Designing a small binder for a plant GATA-type domain

This site poses a problem of mixed chemistry. Arginines and lysines, with charged tips on long hydrocarbon stems, lie among small nonpolar side chains and polar loops. A binder has to cover the nonpolar patches while finding partners for the polar groups it buries.

The target is a GATA-type domain-containing protein from flowering plants (Mesangiospermae), possibly one domain of it: MMTTTIGRKCQHCGADKTPQWRAGPYGPKTLCNACGVRYKSGRLVPEYRPACSPTFSSELHSNSHRKILEMRRVKQGMGMVVKHSLESG

The starting design is an 81-residue minibinder, which meets the target mainly through its second and third helices: SGKLSALELYRYAKDILEKQPNSKAVLKNLADIAEDIEDGEMSDEDLREIIVANVAQWAFVNGASKVVKAIREAAGMPDDQ

Computed backbone of the complex, before any changes:
């Protein structure tokens, strides 16, 4: 017997349990509540994941916008120090 | 008015949630949001909305609708379950 399961998952973080489905860049009712609020405020970025999301990896993600900017600054500093110093203008 | 600022809402939510079962993950989320409050780059309205959204998601999983209702009221947000 084939079981067809249609489960909605957040297009950003993969969560399947949320009190409200919200609009996102992929269309209406595509994001969980937590990701949708971040999208609305313009702060939904690839490094964001709610702490309880099934796709959370502490090496790649954070629930803190401040920490995300810090992670980007460290990454930009490691990879962009050479580029940034050479490509002014 | 009768609504709390993001910092006041964080403290209020933290105090309530510390007394709830299965709250460690949402308390971690709140601690991360507190760093954003201290940073000062996000608006008070955005921060309050983010706090409410994280508590609401936790409350949905845990069946704690009275907790999130109290926190929504403190944030000055409409009931939009």
């Amino acid at each position: 017997m084939m079981t067809t399961t249609i489960g909605r998952k957040c297009q950003h973080c993969g969560a399947d349990k949320t009190p409200q489905w919200r609009a996102g860049p992929y269309g209406p009712k595509t994001l969980c509540n937590a990701c949708g609020v971040r999208y609305k405020s313009g702060r939904l970025v690839p490094e964001y994941r709610p702490a309880c999301s099934p796709t959370f990896s502490s090496e790649l993600h954070s629930n803190s916008h401040r920490k995300i900017l810090e992670m980007r600054r460290v990454k930009q500093g490691m990879g962009m120090v050479v580029k940034h110093s050479l490509e002014s203008g | 008015s009768g609504k709390l600022s993001a910092l006041e809402l964080y403290r209020y939510a933290k105090d309530i949630l510390e007394k709830q079962p299965n709250s460690k993950a949402v308390l971690k989320n709140l601690a991360d949001i507190a760093e954003d409050i201290e940073d000062g780059e996000m608006s008070d309205e955005d921060l309050r909305e983010i706090i409410v959204a994280n508590v609401a998601q936790w409350a949905f999983v845990n069946g704690a609708s009275k907790v999130v209702k109290a926190i929504r009221e403190a944030a000055g947000m409409p009931d939009d379950q």

Every structure and change in binding described here is computed, and none is measured. Each step makes two substitutions in the binder and is compared with the best design so far. A pair is carried forward only where stated.

1. What happens with D32→L in helix 2 and E41→D in a loop? Predicted binding is weaker, and the binder cannot be placed reliably. D32 lies against the target's N63 and S64 and forms a salt bridge with its K67, which leucine cannot do. E41 only grazes the target's R43, so D32 seems the likelier source of the loss.

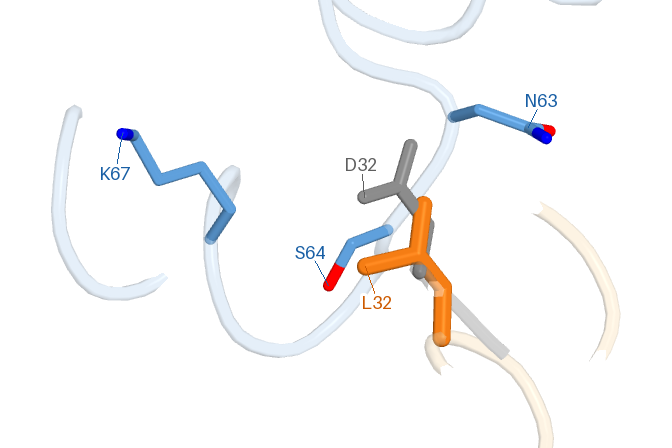
D32→L beside the target's N63, S64 and K67, with the old side chain gray, the new one orange and target residues blue. In every panel, a dashed line is a polar contact in that particular model; the text goes by what most predictions agree on, which may be fewer bonds.

2. How do D39→L in helix 2 and A56→G in helix 3 fare? Predicted affinity falls sharply, leaving no dependable bound structure. D39 rests on the target's R66, while A56 skims its P19 and N33. Leucine removes a charge beside an arginine and glycine tends to loosen helices, so either could contribute.

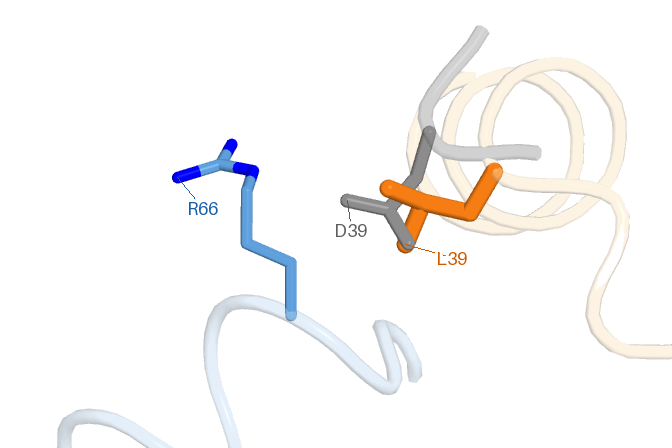
D39→L next to the target's R66.

3. What about D36→N in helix 2 with Q57→L in helix 3? The binder is far less likely to bind, by the model, and its position becomes uncertain. D36 pairs with the target's R38 and hydrogen-bonds to S64 and the backbone of H65 and R66. Q57 hydrogen-bonds to the backbone of the target's A34. Asparagine lacks the charge and leucine the polar tip, so two anchors may suffer together.

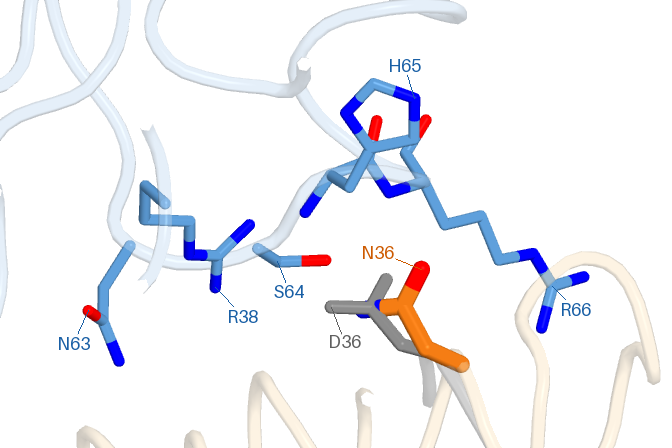
D36→N, laid onto the earlier design's pose, with the target's R38 and N63 through R66.

4. What follows from A53→E and F60→R, both in helix 3? The pair is predicted to destabilize the complex greatly, and no clear arrangement emerges. A53 fits against the target's N33 and V37, and F60 covers its K17, T18 and P19. Long, charged side chains probably suit these packing roles poorly.

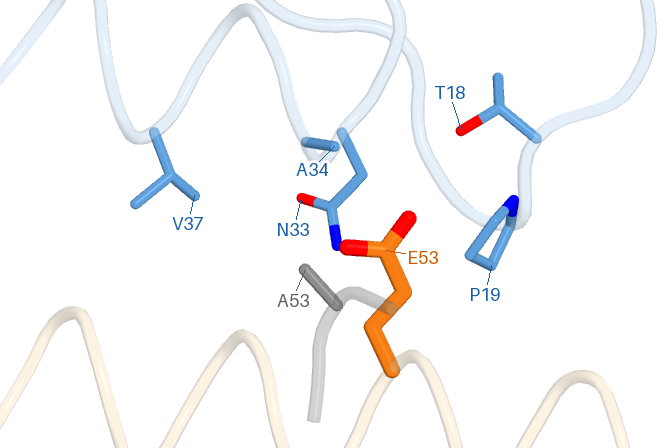
A53→E among the target's T18, P19, N33, A34 and V37.

5. What do E38→I in helix 2 and A56→L do? Predicted binding hardly changes. Position 38 has no lasting target contact either way, and leucine brushes the target's P19 and N33 as alanine does. The binder's Q57 trades its hydrogen bond to the target's A34 for bonds to K17 and T18, without evident gain.

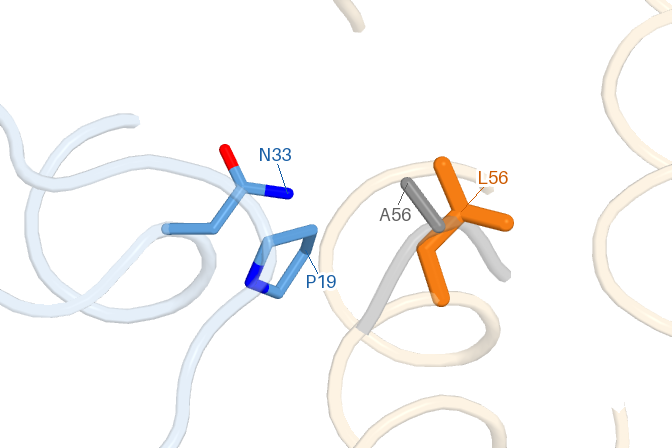
A56→L near the target's P19 and N33.

6. How does the design respond to D39→W with I50→E in helix 3? Predicted binding is stronger, and both substitutions are carried forward. Where aspartate meets only the target's R66, tryptophan spreads across H65, R66 and L69. Glutamate gives up isoleucine's contact with the target's V37, still lies along R38, and forms salt bridges with R38 and R43. Together these gains seem to outweigh the loss of salt bridges from the binder's D32 and E35 to the target's K67.

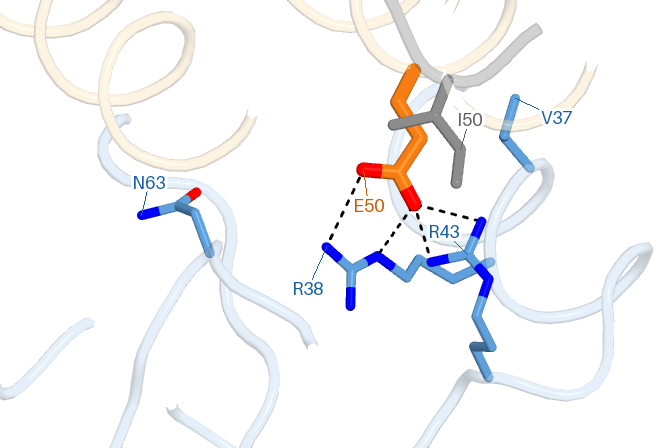
I50→E with the target's V37, R38, R43 and N63.

7. What is the effect of D36→E and W39→A? Predicted affinity falls. Glutamate keeps the aspartate's hydrogen bonds, but alanine reaches only the target's R66, leaving H65 and L69. The binder's E50 also stops packing on the target's R38. The salt bridges to the target's K67 return without rescuing the design, which suggests that the ring's coverage matters more.

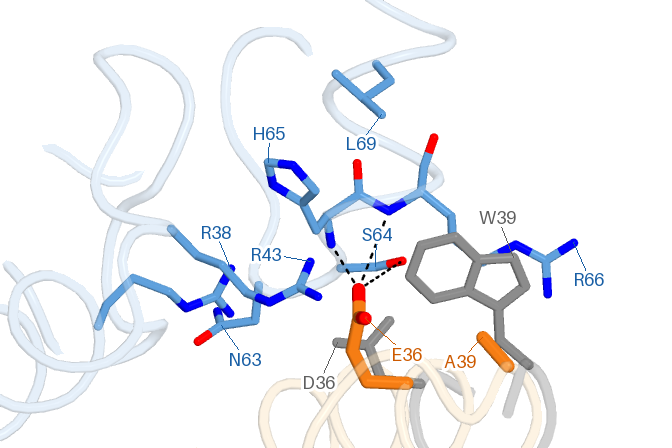
D36→E and W39→A with the target's R38, R43, N63 through R66, and L69.

8. Where does E50→L lead, together with D80→F in the binder's tail? The predicted effect is neutral. Leucine exchanges both salt bridges for packing on the target's V37 and R38, while phenylalanine only skirts its Q20, R22 and N33. Nonpolar contact at position 50 may therefore serve about as well as charge.

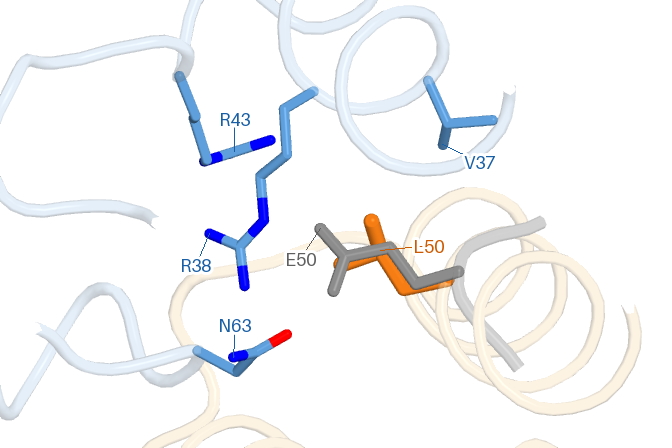
E50→L facing the target's V37, R38, R43 and N63.

9. And W39→E with A56→Y? Predicted binding is much weaker, and the model settles on no trustworthy complex. Glutamate could pair with the target's R66 but lacks the broad face that also covers H65 and L69. Tyrosine may crowd the target's P19 and N33, although there is room for leucine in step 5.

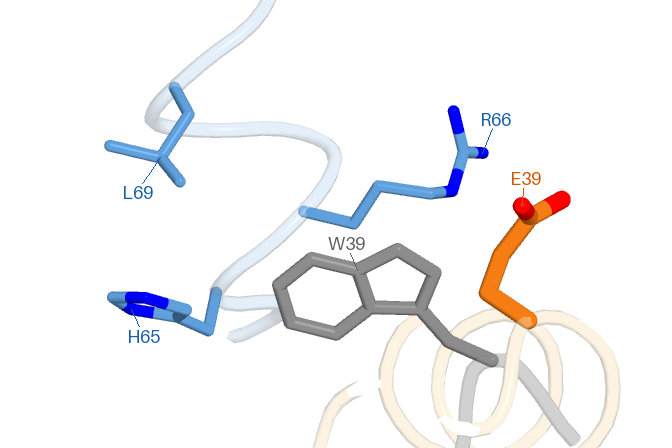
W39→E beside the target's H65, R66 and L69.

10. What comes of A53→G and A56→S? The predicted effect is strongly negative, with the binding geometry left in doubt. Glycine removes the methyl group that meets the target's N33 and V37, and serine puts a hydroxyl near its P19. Both favor helices less than alanine does, so helix 3 itself may suffer.

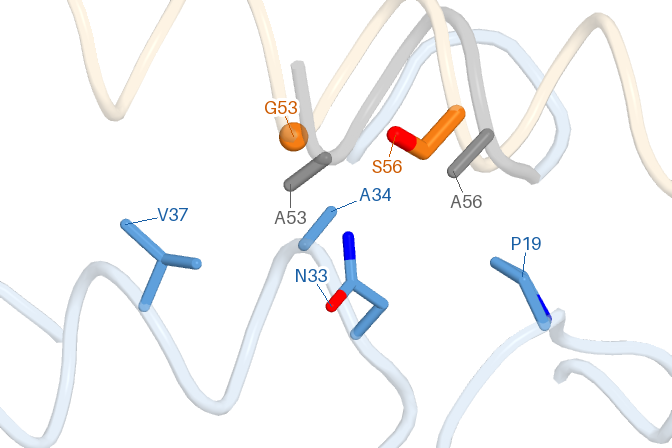
A53→G and A56→S near the target's P19, N33, A34 and V37.

11. How do A25→D in helix 2 and D80→E compare? Predicted affinity holds about level. Alanine's packing on the target's C52 gives way to a glancing contact with A51 and C52. Meanwhile E80 forms a salt bridge with the target's R22, and the binder's E35 regains one with K67. Gains and losses may cancel.

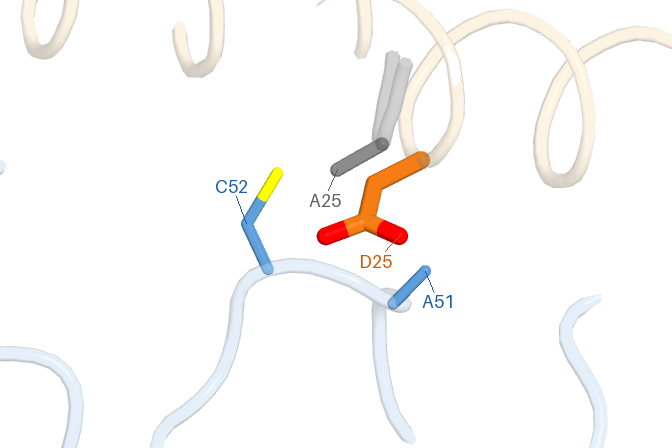
A25→D by the target's A51 and C52.

12. What results from E50→D with R72→K in helix 4? The design is less likely to bind, by the model. Aspartate keeps both salt bridges but no longer packs on the target's R38, and position 72 stays clear of the target. The binder's A25 also leaves the target's C52, and its N29 loses a hydrogen bond to N63. Read with step 8, this suggests that reaching along R38 counts for more than charge alone.

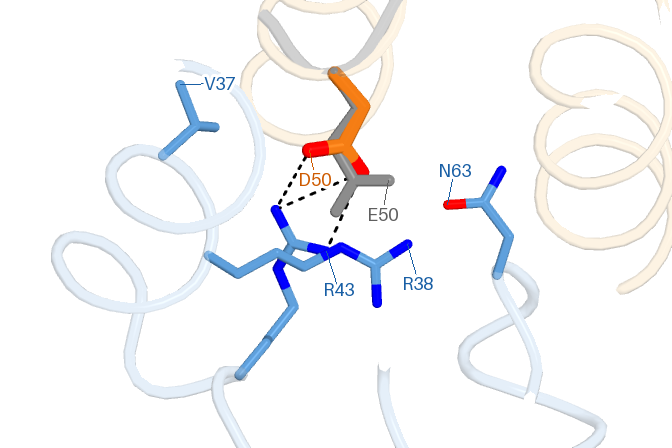
E50→D with the target's V37, R38, R43 and N63.

13. What about E35→F in helix 2 and D79→T in the tail? Predicted affinity drops steeply. E35 now forms a salt bridge with the target's R66, which phenylalanine replaces with simple packing. The binder's W39 loses the target's H65 and L69, and its Q57 loses P19. Since position 79 makes no stable contact, the new ring may be unsettling the nearby tryptophan.

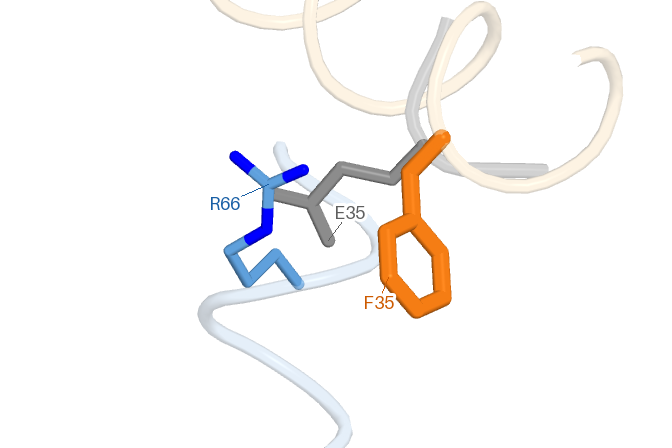
E35→F at the target's R66, with the old binder laid onto the new pose.

14. How do N29→S in helix 2 and V61→I in helix 3 fare? They are predicted to stabilize the complex, and both are kept. Serine retains asparagine's hydrogen bonds to the target's N63 and A51 backbone, though it no longer packs on A51. Isoleucine, like valine, just grazes the target's K17. The contacts do not explain the gain.

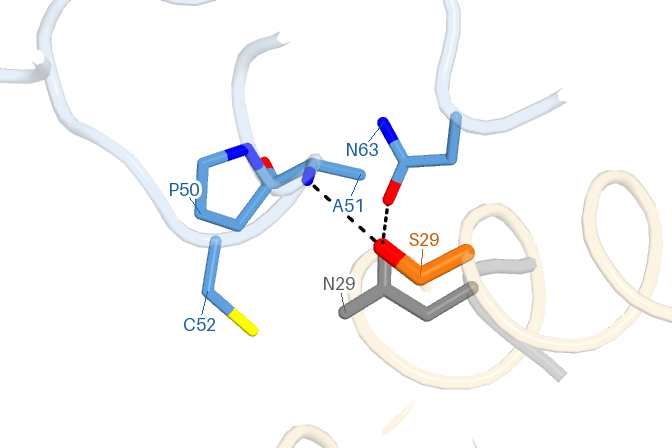
N29→S among the target's P50, A51, C52 and N63.

15. What happens with V26→K and D32→N, both in helix 2? Predicted binding is far weaker. D32 hydrogen-bonds to the backbone of the target's N63, whereas asparagine bonds to N63 differently and packs only on S64. Lysine, like valine, has little contact with the target's C52, but the binder's A25 and K28 come away from A51, and A25 from C52. Either substitution could be shifting this end of the helix.

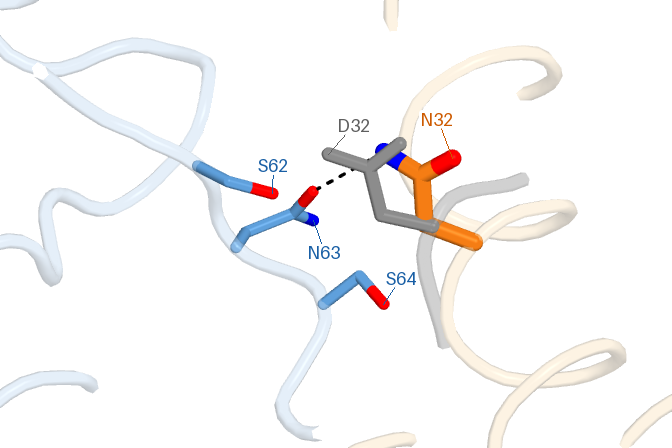
D32→N beside the target's S62, N63 and S64.

16. What do K14→R in helix 1 and E49→K in helix 3 bring? Predicted affinity rises, and the pair is carried forward. Position 14 remains away from the interface. Lysine forfeits glutamate's salt bridge with the target's K40 and only brushes V37. That bridge appears dispensable, but the contacts offer no reason for the improvement.

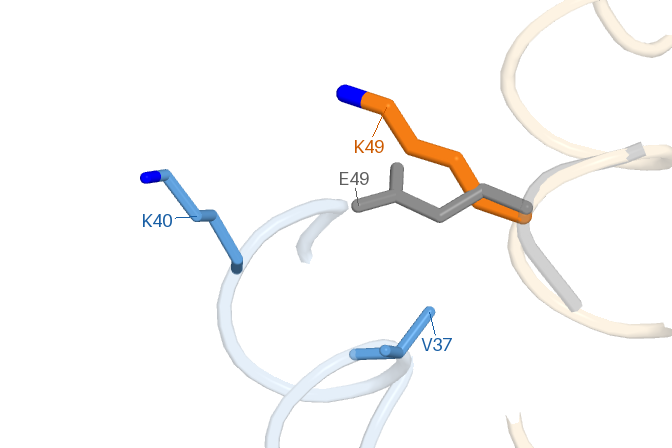
E49→K near the target's V37 and K40.

17. What follows from K28→S in helix 2 and Q57→W? The pair is predicted to destabilize the complex severely, and no convincing placement is found. K28 lies on the target's A51 and F56, probably beyond serine's reach. Q57 hydrogen-bonds to the target's T18 and A34 backbone, and a bulky tryptophan is unlikely to reproduce both bonds.

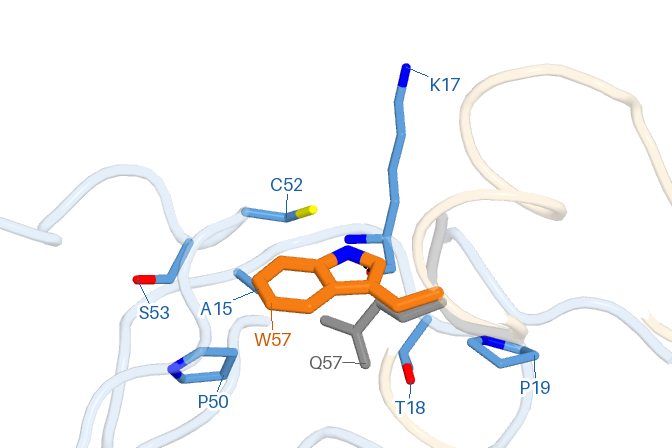
Q57→W with the target's A15, K17, T18, P19, P50, C52 and S53.

The best design overall comes from step 16 and combines K14→R, N29→S, D39→W, E49→K, I50→E and V61→I. Its interface is modelled with confidence, and its predicted binding is far stronger than the starting design's.

Its sequence is: SGKLSALELYRYARDILEKQPNSKAVLKSLADIAEDIEWGEMSDEDLRKEIVANVAQWAFINGASKVVKAIREAAGMPDDQ

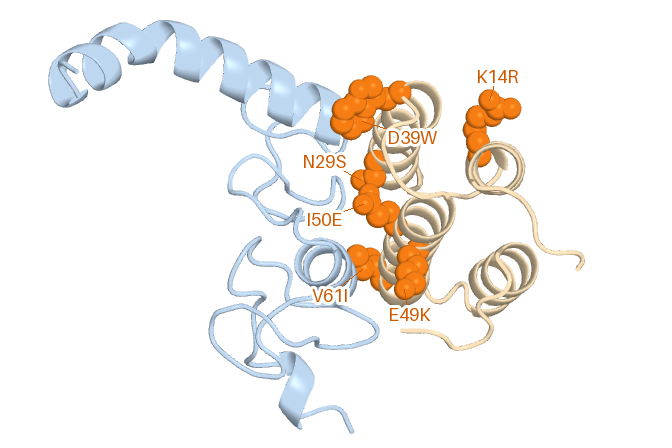
The final complex, with the target pale blue, the binder pale orange and side chains that differ from the start shown as orange spheres.

What does this target want from a binder? Because substitutions come in pairs, each preference is an inference. On helix 2, the predictions favor aspartates at 32 and 36 to hydrogen-bond with the target's N63 through R66, a small polar residue at 29, and a broad aromatic ring at 39 over the target's R66 and L69. Binder residues A25 and K28 add packing around the target's A51.

On helix 3, they favor a side chain at 50 long enough to lie along the target's R38, either glutamate or leucine, with D46 pairing with the target's R43. They also favor alanine at 53 against the target's V37, glutamine at 57 for its hydrogen bonds, and phenylalanine at 60 over the target's K17 through P19.

The predictions argue against neutralizing the binder's D32 or D36, putting a ring at 35, shrinking 39 or 50, placing glycine in helix 3, charging 53 or 60, or making 57 hydrophobic. Salt bridges to the target's K40 and K67 appear expendable, while close packing and hydrogen bonds to its backbone look worth preserving.